# Minibinder variants against GldH

The target is the gliding motility lipoprotein GldH from a Bacteroidales bacterium.

Target sequence: MKKIVFALISLLFMVVSCNSNKIIFEEYHKMPNLSWNRFDIQKFDIPVPEGGFEADFYLTVRHIPEIPYKELKFNFTFILPSGEIRTADYELEFKDKEGNSLSDCLGDLCDITMPIRKGLLVSDAGVLKIEIENKYTKLEMPGILELGLIAKASKEDL

Starting binder sequence: SIREILREIRSRLQKELIRVLRQAERPAGEDEDGFVTPRQAERRARYIQRLIFEIFIIEFLLN

A model of the two together, with the target as the first chain:
């Protein structure tokens, strides 16, 4: 019994000590009324230093376990400091085709993260603007609690 | 009885702890596509801590 508790505590320290990330931007937006209104375009402003950066971009979504849909369809736009605009449509699956959750659900909250773009080179200093538009067919997407944007410095070509 | 209820709660907490620990065994160093955010990692650690603490309290009460 005590050996199992010590092993679990040691495992806990390993999880907490995961700090090798090269995170250059991390920001979360809470949804009002525990829903994401399709007209509520989520915007992030990322400062770009002199010399620029090359980064991998991820979207993370926090939601309740009981959602009446199986995917999030969205448009993701980069507006670079140079004025260059890049946009694409994406789909995040919450459930597989058997209906099993693809999210990391702990208690009453679920988290899921997907890569958006890897290796985006942003050469000019200034502000990198990101806009995320919900393409849901109804006015509000119930049970979406937070959207997070993470930019991680790109590894060299591995 | 109160003891029987406590044993039931302990059983449920132990099953949840095992489930979460097995989920955490997915290789963190697998593909870069398996990125886990720092916030998600911290939330998982706190959740595991809470489960262990609750189980410990119940075991103390049963003894």
């Amino acid at each position: 019994m005590k050996k199992i508790v010590f092993a679990l505590i040691s495992l806990l320290f390993m999880v907490v000590s995961c700090n090798s990330n090269k995170i250059i931007f991390e920001e979360y937006h809470k949804m009002p009324n525990l829903s994401w209104n399709r007209f509520d375009i989520q915007k992030f402003d990322i400062p770009v230093p002199e010399g620029g950066f090359e980064a991998d971009f991820y979207l993370t979504v926090r939601h309740i376990p009981e959602i009446p849909y199986k995917e999030l369809k969205f448009n993701f736009t980069f507006i670079l400091p140079s004025g260059e605009i890049r946009t694409a449509d994406y789909e995040l699956e919450f459930k597989d085709k058997e209906g099993n959750s693809l999210s990391d659900c702990l208690g009453d909250l679920c988290d899921i993260t997907m890569p958006i773009r890897k290796g985006l080179l942003v050469s000019d200093a200034g502000v990198l603007k990101i806009e995320i538009e919900n393409k849901y067919t109804k006015l509000e997407m119930p049970g979406i609690l937070e959207l997070g944007l993470i930019a991680k410095a790109s590894k060299e070509d591995l | 009885s109160i003891r029987e209820i406590l044993r039931e709660i302990r059983s449920r907490l132990q099953k949840e702890l095992i489930r979460v620990l097995r989920q955490a065994e997915r290789p963190a160093g697998e593909d870069e596509d398996g990125f886990v955010t720092p916030r998600q990692a911290e939330r998982r650690a706190r959740y595991i801590q809470r489960l262990i603490f609750e189980i410990f309290i119940i075991e103390f009460l049963l003894n």

Every structure and every effect on binding described here comes from computation, not from experiment.

## Glu32Arg, Arg43Ile and Ile48Leu

Together, these binder swaps are predicted to weaken binding greatly, and the model finds no reliable placement for the variant. In the starting design, Arg43 forms a salt bridge with the target's Asp111, packs against its Leu106 and Leu109, and hydrogen-bonds to their backbones. Isoleucine can offer only the packing. That makes position 43 the likeliest cause, since binder Glu32 and Ile48 have no lasting contacts to lose. The starting binder remains the working design.

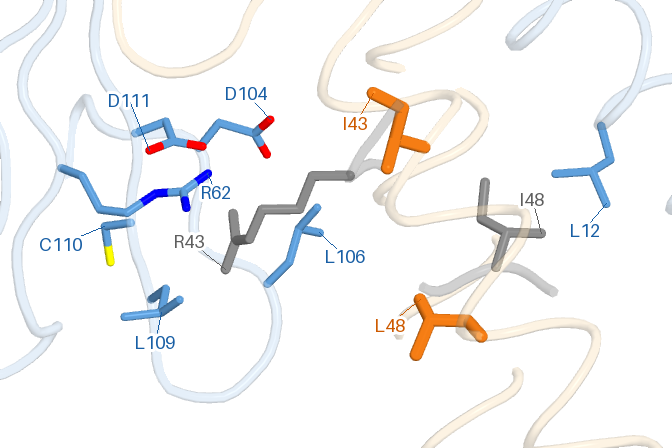
Arg43Ile and Ile48Leu, laid onto the earlier pose near target Leu106, Leu109 and Asp111, with old side chains in gray, new ones in orange and target residues in blue. Only one of the repeated predictions is pictured each time, with dashes for its possible hydrogen bonds; a bond that most other predictions lack is treated as absent in the text.

## Arg19Phe, Ala45Ser and Ile48Lys

This variant comes out behind in the prediction and is dropped. Arg19, in the binder's first helix, hydrogen-bonds to the backbone of target Cys105, which a phenylalanine side chain cannot do. Binder Val20 also loses its packing on target Leu106, although Arg43 gains a bond to the target's Asp104 backbone. Positions 45 and 48 stay out of contact, so a looser first helix is a plausible explanation.

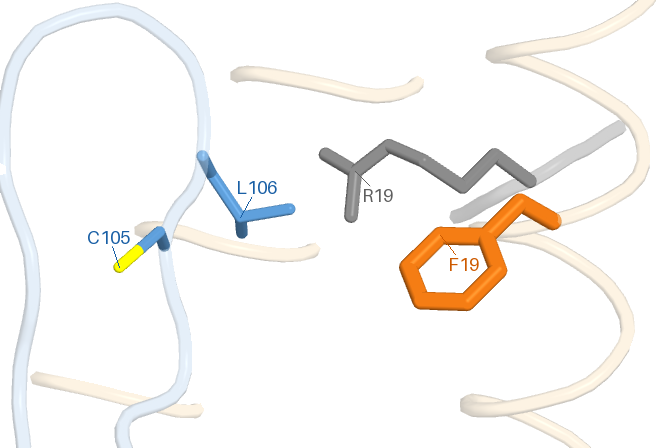
Arg19Phe beside target Cys105 and Leu106.

## Glu16Phe and Ala45Ile

Predicted binding is reduced, and the pair is not kept. Neither original residue holds the target steadily, and the variant's placement is too uncertain to interpret, so contacts do not explain the result.

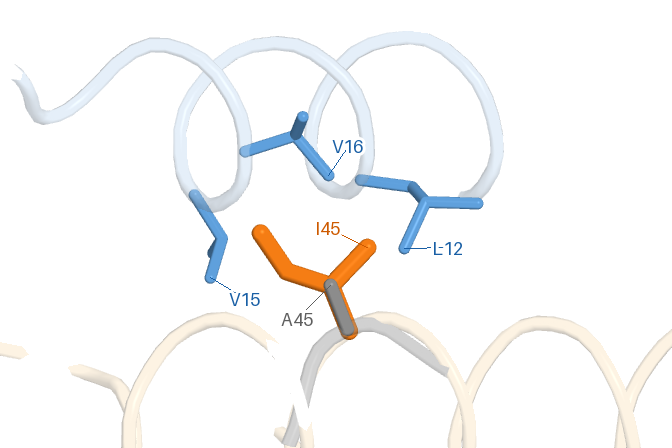
Ala45Ile, laid onto the earlier pose near target Leu12, Val15 and Val16.

## Thr37Pro

This swap is expected to help, and it enters the working design. Position 37 lies in the loop just before the binder's second helix. Threonine rests on target Thr60 and Ile150, whereas proline rests on Thr113 and Ile150. Binder Gln40 gains a hydrogen bond to Thr113, and binder Asp33 now packs against target Tyr58 and Lys118. The compact, rigid ring may seat the loop better on these strands of the target.

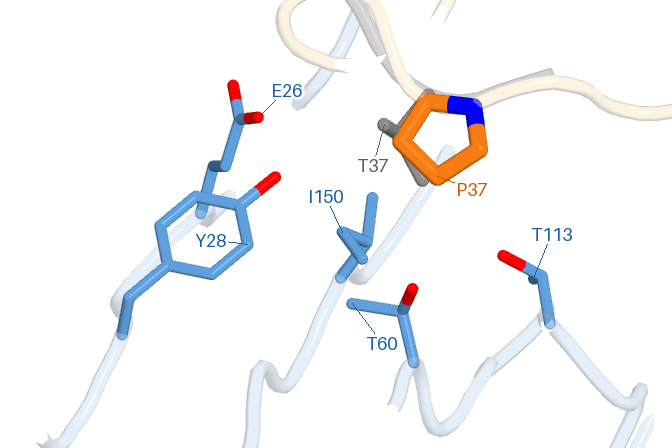
Thr37Pro with target Thr60, Thr113 and Ile150.

## Tyr47Leu and Gln49Val

By the model, this variant is much less likely to bind, so the working design stays. Leu47, in the second helix, still packs on target Leu106 as the tyrosine does, and Val49 only grazes target Leu12. However, binder Gln40 loses its bond to target Thr113, and Arg43 loses one to the target's Asp104 backbone. Tyrosine may help position the helix for these bonds, but neither swap is tested alone.

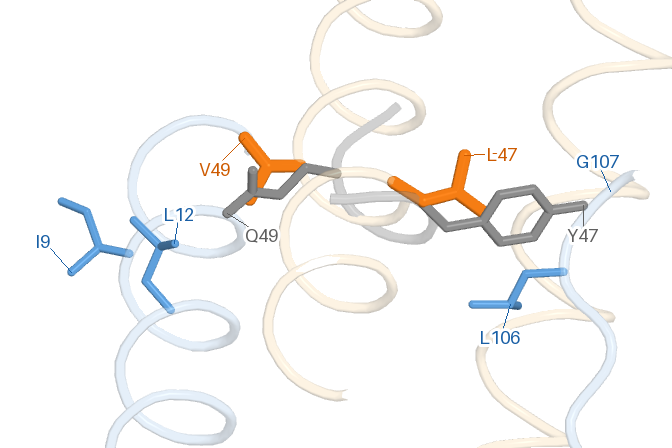
Tyr47Leu and Gln49Val with target Ile9, Leu12, Leu106 and Gly107.

## Arg39Ile

The swap is predicted to weaken binding and is set aside. Arg39, early in the second helix, packs on target Tyr28 and forms a salt bridge with Glu146, while lying close to the positive Arg62. Isoleucine keeps the packing but removes both charge interactions. Nearby, binder Gln40 trades its bond to target Asp104 for one to Thr60, and binder Asp33 loses packing while gaining a salt bridge to target Lys152. The link to Glu146 appears to be worth more than relief from Arg62.

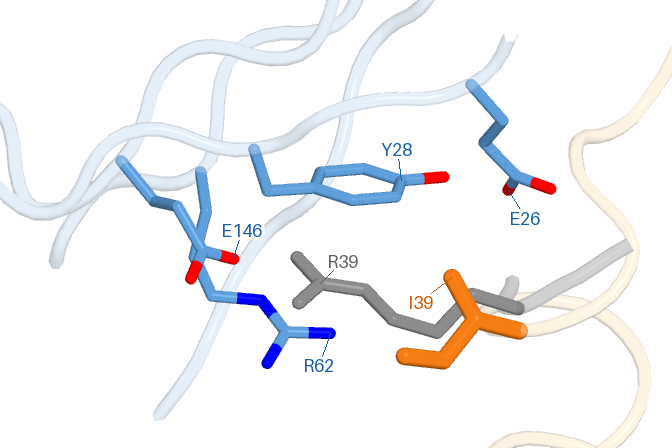
Arg39Ile among target Tyr28, Arg62 and Glu146.

## Asp33Gly and Pro37Ala

Predicted binding is essentially unchanged, and the working design keeps Asp33 and Pro37. Glycine gives up the aspartate's hydrogen bond to target Tyr58 and its salt bridge with Lys118. The binder shifts, with Ala37 packing on target Thr60 and bonding to Thr113 through backbone. Binder Phe35 gains packing on Thr113, and Gln40 packs on target Asp104 instead of bonding to it. These new contacts may offset the losses, suggesting that the loop has more than one workable fit.

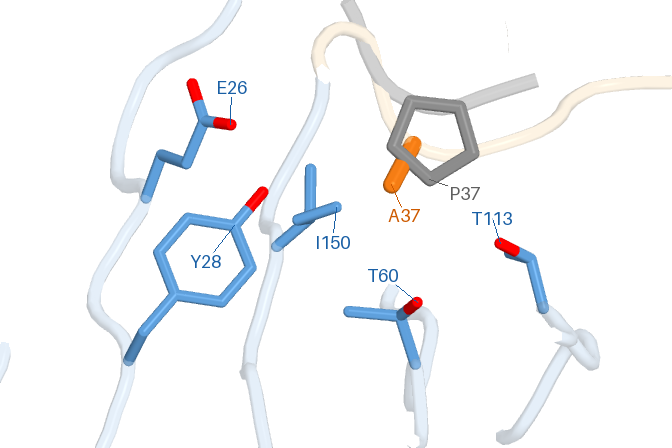
Pro37Ala near target Thr60, Thr113 and Ile150.

## Arg39Glu and Phe56Met

This pair is expected to hurt badly and is discarded, with no dependable pose to examine. Glutamate would put a negative charge where arginine pairs with target Glu146, turning attraction into likely repulsion. Binder Phe56 has no persistent target contact, though its replacement could also contribute.

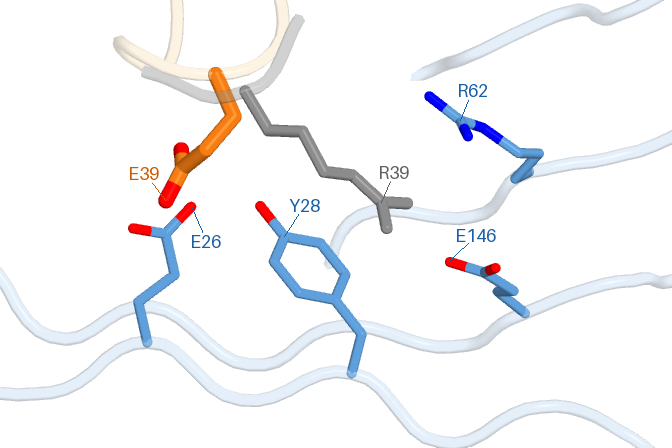
Arg39Glu, laid onto the earlier pose near target Tyr28, Arg62 and Glu146.

## Ala24Gly and Pro27Leu

The variant comes out ahead in the prediction, and both swaps are carried forward. Neither original residue, late in the first helix, keeps contact with the target. Gly24 still makes none, but Leu27 packs against target Asp104, and neighbouring Arg26 gains packing on target Leu102. Binder Asp33 exchanges its packing for a salt bridge with target Lys152, near the negative Asp56. Leucine's reach and better fit to a helix could explain the gain, though Gly24 may share in it.

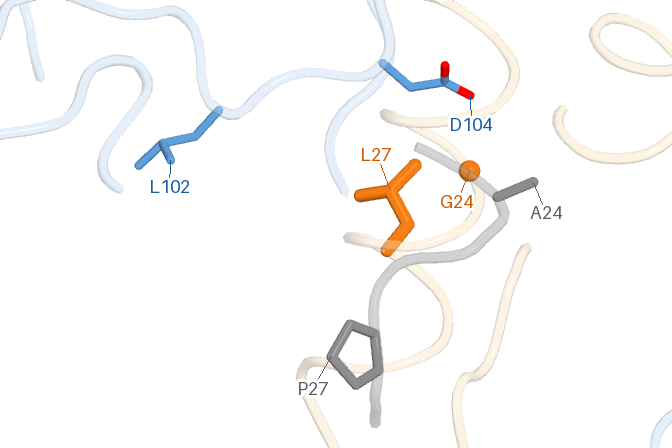
Pro27Leu and Ala24Gly near target Leu102 and Asp104, with the old binder laid onto the new pose.

## Val20Ile, Pro38Val and Gln40Lys

Predicted binding is sharply reduced, and none of these swaps is kept. The model cannot place the variant with confidence. In the working design, Gln40 hydrogen-bonds to target Asp104 and Thr113 and packs on Asp111. Lysine might seem suited to those acids, but it cannot accept hydrogen bonds as an amide does. Val20 packs on target Leu106 and Pro38 begins the second helix, so crowding or a changed backbone could also be responsible.

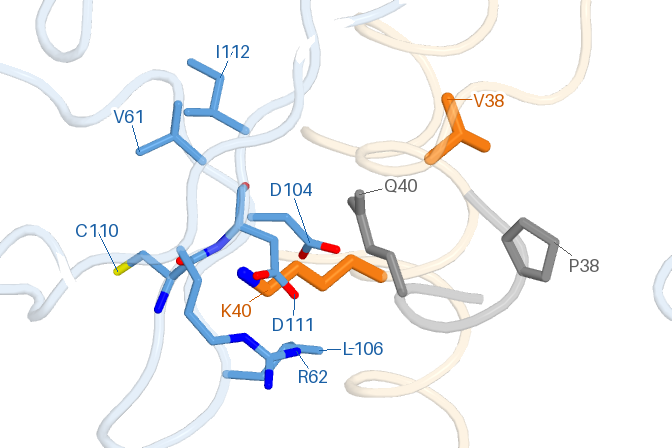
Gln40Lys and Pro38Val, laid onto the earlier pose near target Arg62, Asp104 and Asp111.

## Glu25Ile

The prediction stays about level, and the swap is not adopted. Neither side chain at this first-helix position engages the target, so the added hydrophobic surface has no partner.

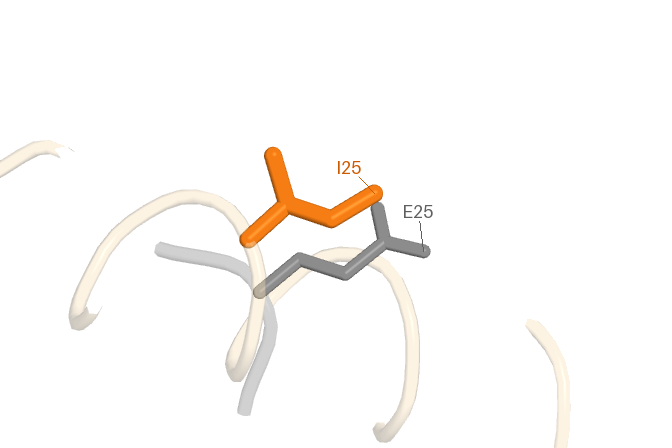
Glu25Ile, with no target residue close enough to draw.

## Gln14Ile

The model finds this variant about as likely to bind, and the working design keeps Gln14. Neither residue makes steady contact from this site in the first helix. Elsewhere, binder Ile52 and Phe56 gain packing on target Leu12 and Val5 respectively, without evident benefit.

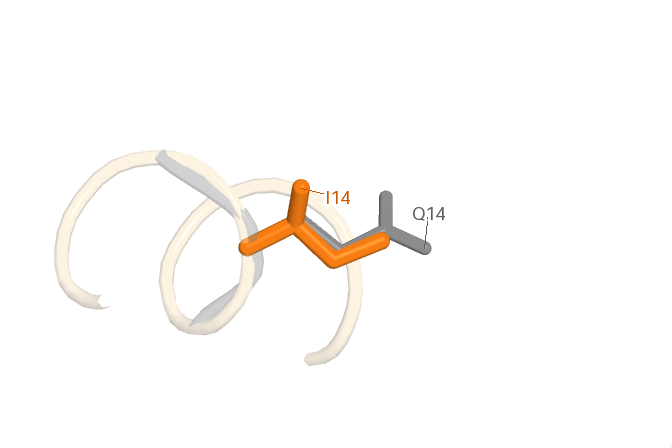
Gln14Ile, with the old binder laid onto the new pose and no target residue close enough to draw.

## Arg26Gln, Phe35Asn and Arg43Tyr

These swaps are predicted to weaken binding severely and are dropped. No trustworthy pose emerges, but all three replace interface residues. Arg26 holds target Leu102 by packing and a backbone hydrogen bond. Phe35 lies against target Ile23, Tyr58, Ile150 and Lys152, a surface that small, polar asparagine would cover poorly. Tyrosine cannot reproduce Arg43's salt bridge to target Asp111. The loss cannot be divided among them.

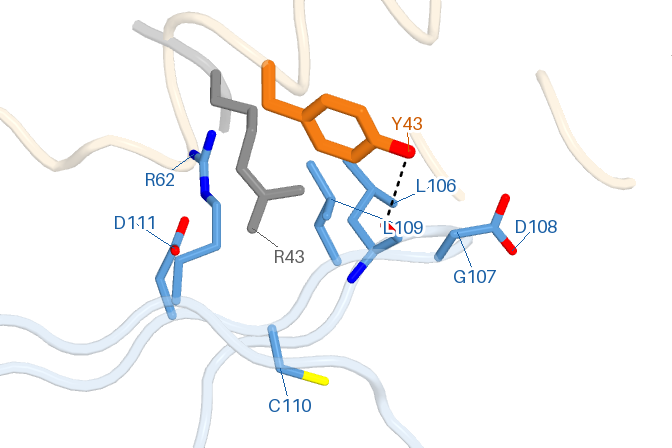
Arg43Tyr with target Arg62, Leu106, Leu109 and Asp111.

## Gln23Glu, Pro38Val and Arg39Lys

This variant falls far behind in the prediction, has no reliable pose and is not kept. Binder Gln23 hydrogen-bonds to target Asp104 and the Cys105 backbone, and glutamate would replace that donor with a charge facing another acid. Lys39 keeps a positive charge but may not reach target Glu146 as arginine does. Pro38Val also appears in an earlier variant with a large predicted loss, which makes it suspect without isolating its effect.

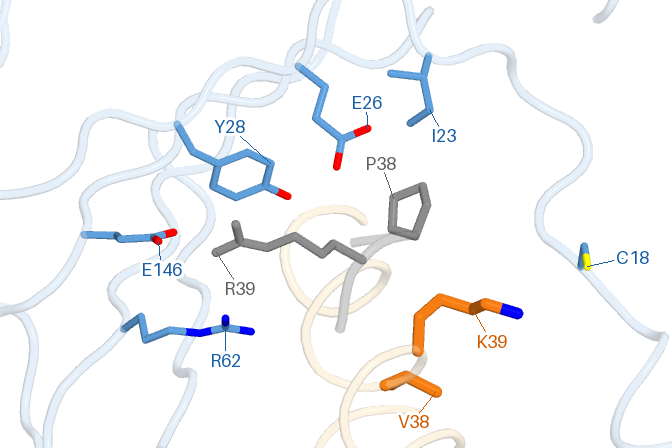
Arg39Lys and Pro38Val, laid onto the earlier pose near target Glu26, Tyr28 and Glu146.

## Arg26Lys and Tyr47Arg

The pair is expected to hurt, so the working design stands. Lys26 loses the arginine's hold on target Leu102 despite sharing its charge. Arg47 loses the tyrosine's packing on target Leu106 and Gly107 and its bond to the Gly107 backbone. Binder Gln40 also lets go of target Thr113. Shape and bonding geometry seem to matter more than positive charge at these sites.

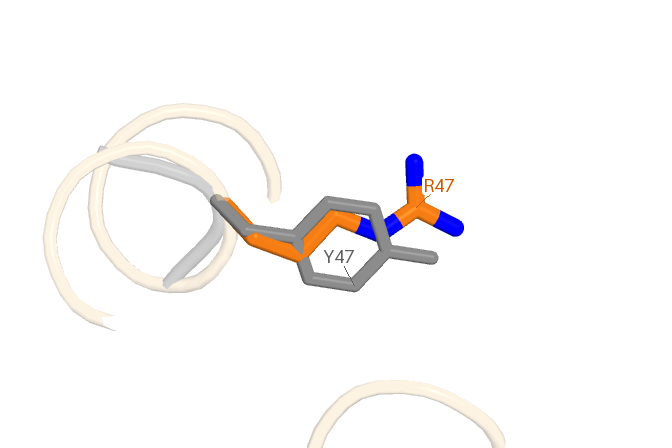
Tyr47Arg, with the old binder laid onto the new pose and no target residue close enough to draw.

## Gly29Ala

Predicted binding hardly moves, and Gly29 stays. Alanine generally stabilizes a helix better than glycine, but neither residue has a lasting target contact at this end of the first helix.

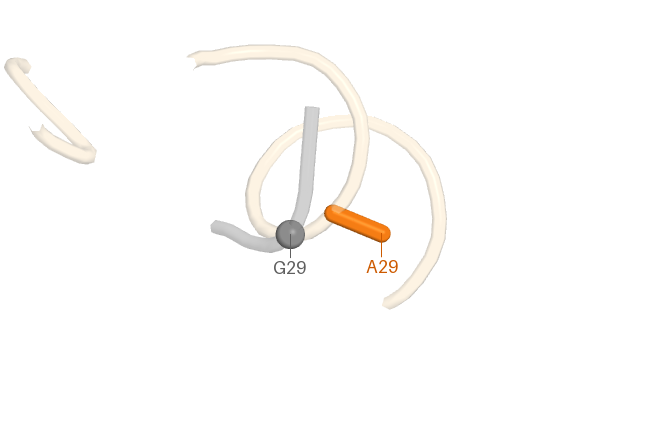
Gly29Ala, with no target residue close enough to draw.

## Val20Ala, Val36Ile and Gln49Leu

Predicted binding is improved, and all three swaps join the working design. Leu49, in the second helix, packs on target Ile9, where glutamine makes no steady contact. Ala20 only brushes target Leu106, giving up valine's packing, and position 36 remains out of contact. Binder Tyr47 loses its bond to the target's Gly107 backbone. The new hydrophobic contact is a plausible source of the gain, though no variant separates it from the other swaps.

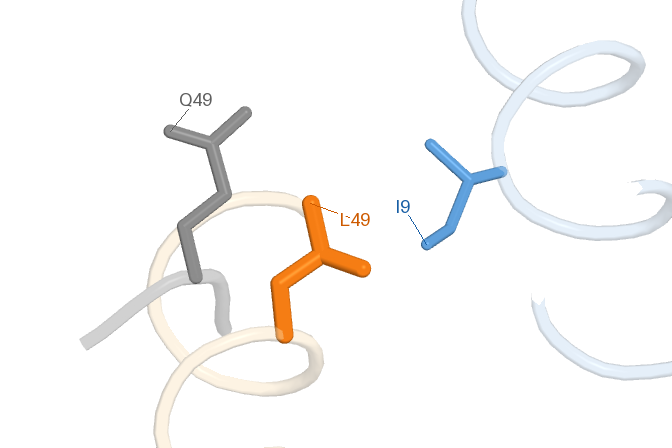
Gln49Leu beside target Ile9.

## The final design

The best design carries Val20Ala, Ala24Gly, Pro27Leu, Val36Ile, Thr37Pro and Gln49Leu. It comes out far ahead of the start in the prediction, with a confidently modelled interface.

Final binder sequence: SIREILREIRSRLQKELIRALRQGERLAGEDEDGFIPPRQAERRARYILRLIFEIFIIEFLLN

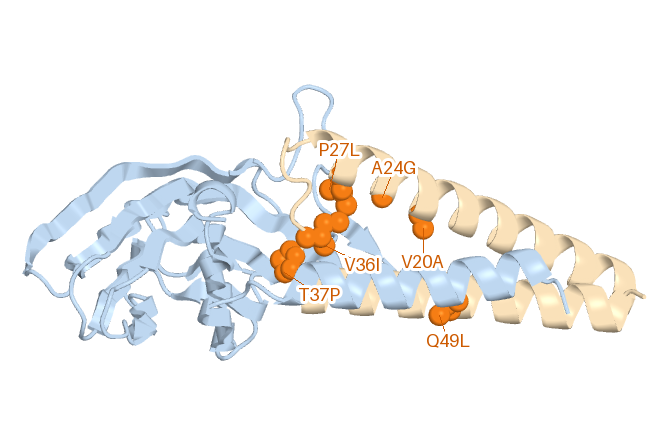
The final complex, with the target in pale blue, the binder in pale orange and side chains that differ from the start as orange spheres.

## What the target wants from a binder

The predictions favor a binder that grips the target from Leu102 to Thr113 with hydrogen-bond donors and close packing. In the second helix, this means Gln40 for Asp104 and Thr113, Arg43 for Asp111 and nearby backbone, Arg44 for Asp104, and aromatic Tyr47 over Leu106 and Gly107. From the first helix, Arg19, Gln23, Arg26 and Leu27 cover target residues 102 to 105. Most of this evidence comes from modelled contacts and combined swaps.

Single swaps support arginine over isoleucine at binder position 39, opposite target Glu146, and proline over threonine at position 37. The predictions also favor keeping aromatic Phe35 against target Tyr58 and Ile150, and possibly leucine at position 49 for target Ile9. Binder Asp33 pairs with target lysines but appears replaceable when position 37 changes too.

They argue against placing acids opposite target Asp104 or Glu146, assuming that lysine can stand in for arginine, or casually replacing binder Pro38. The hydrophobic swaps tried at binder positions 14, 25 and 29, away from the interface, bring no predicted gain.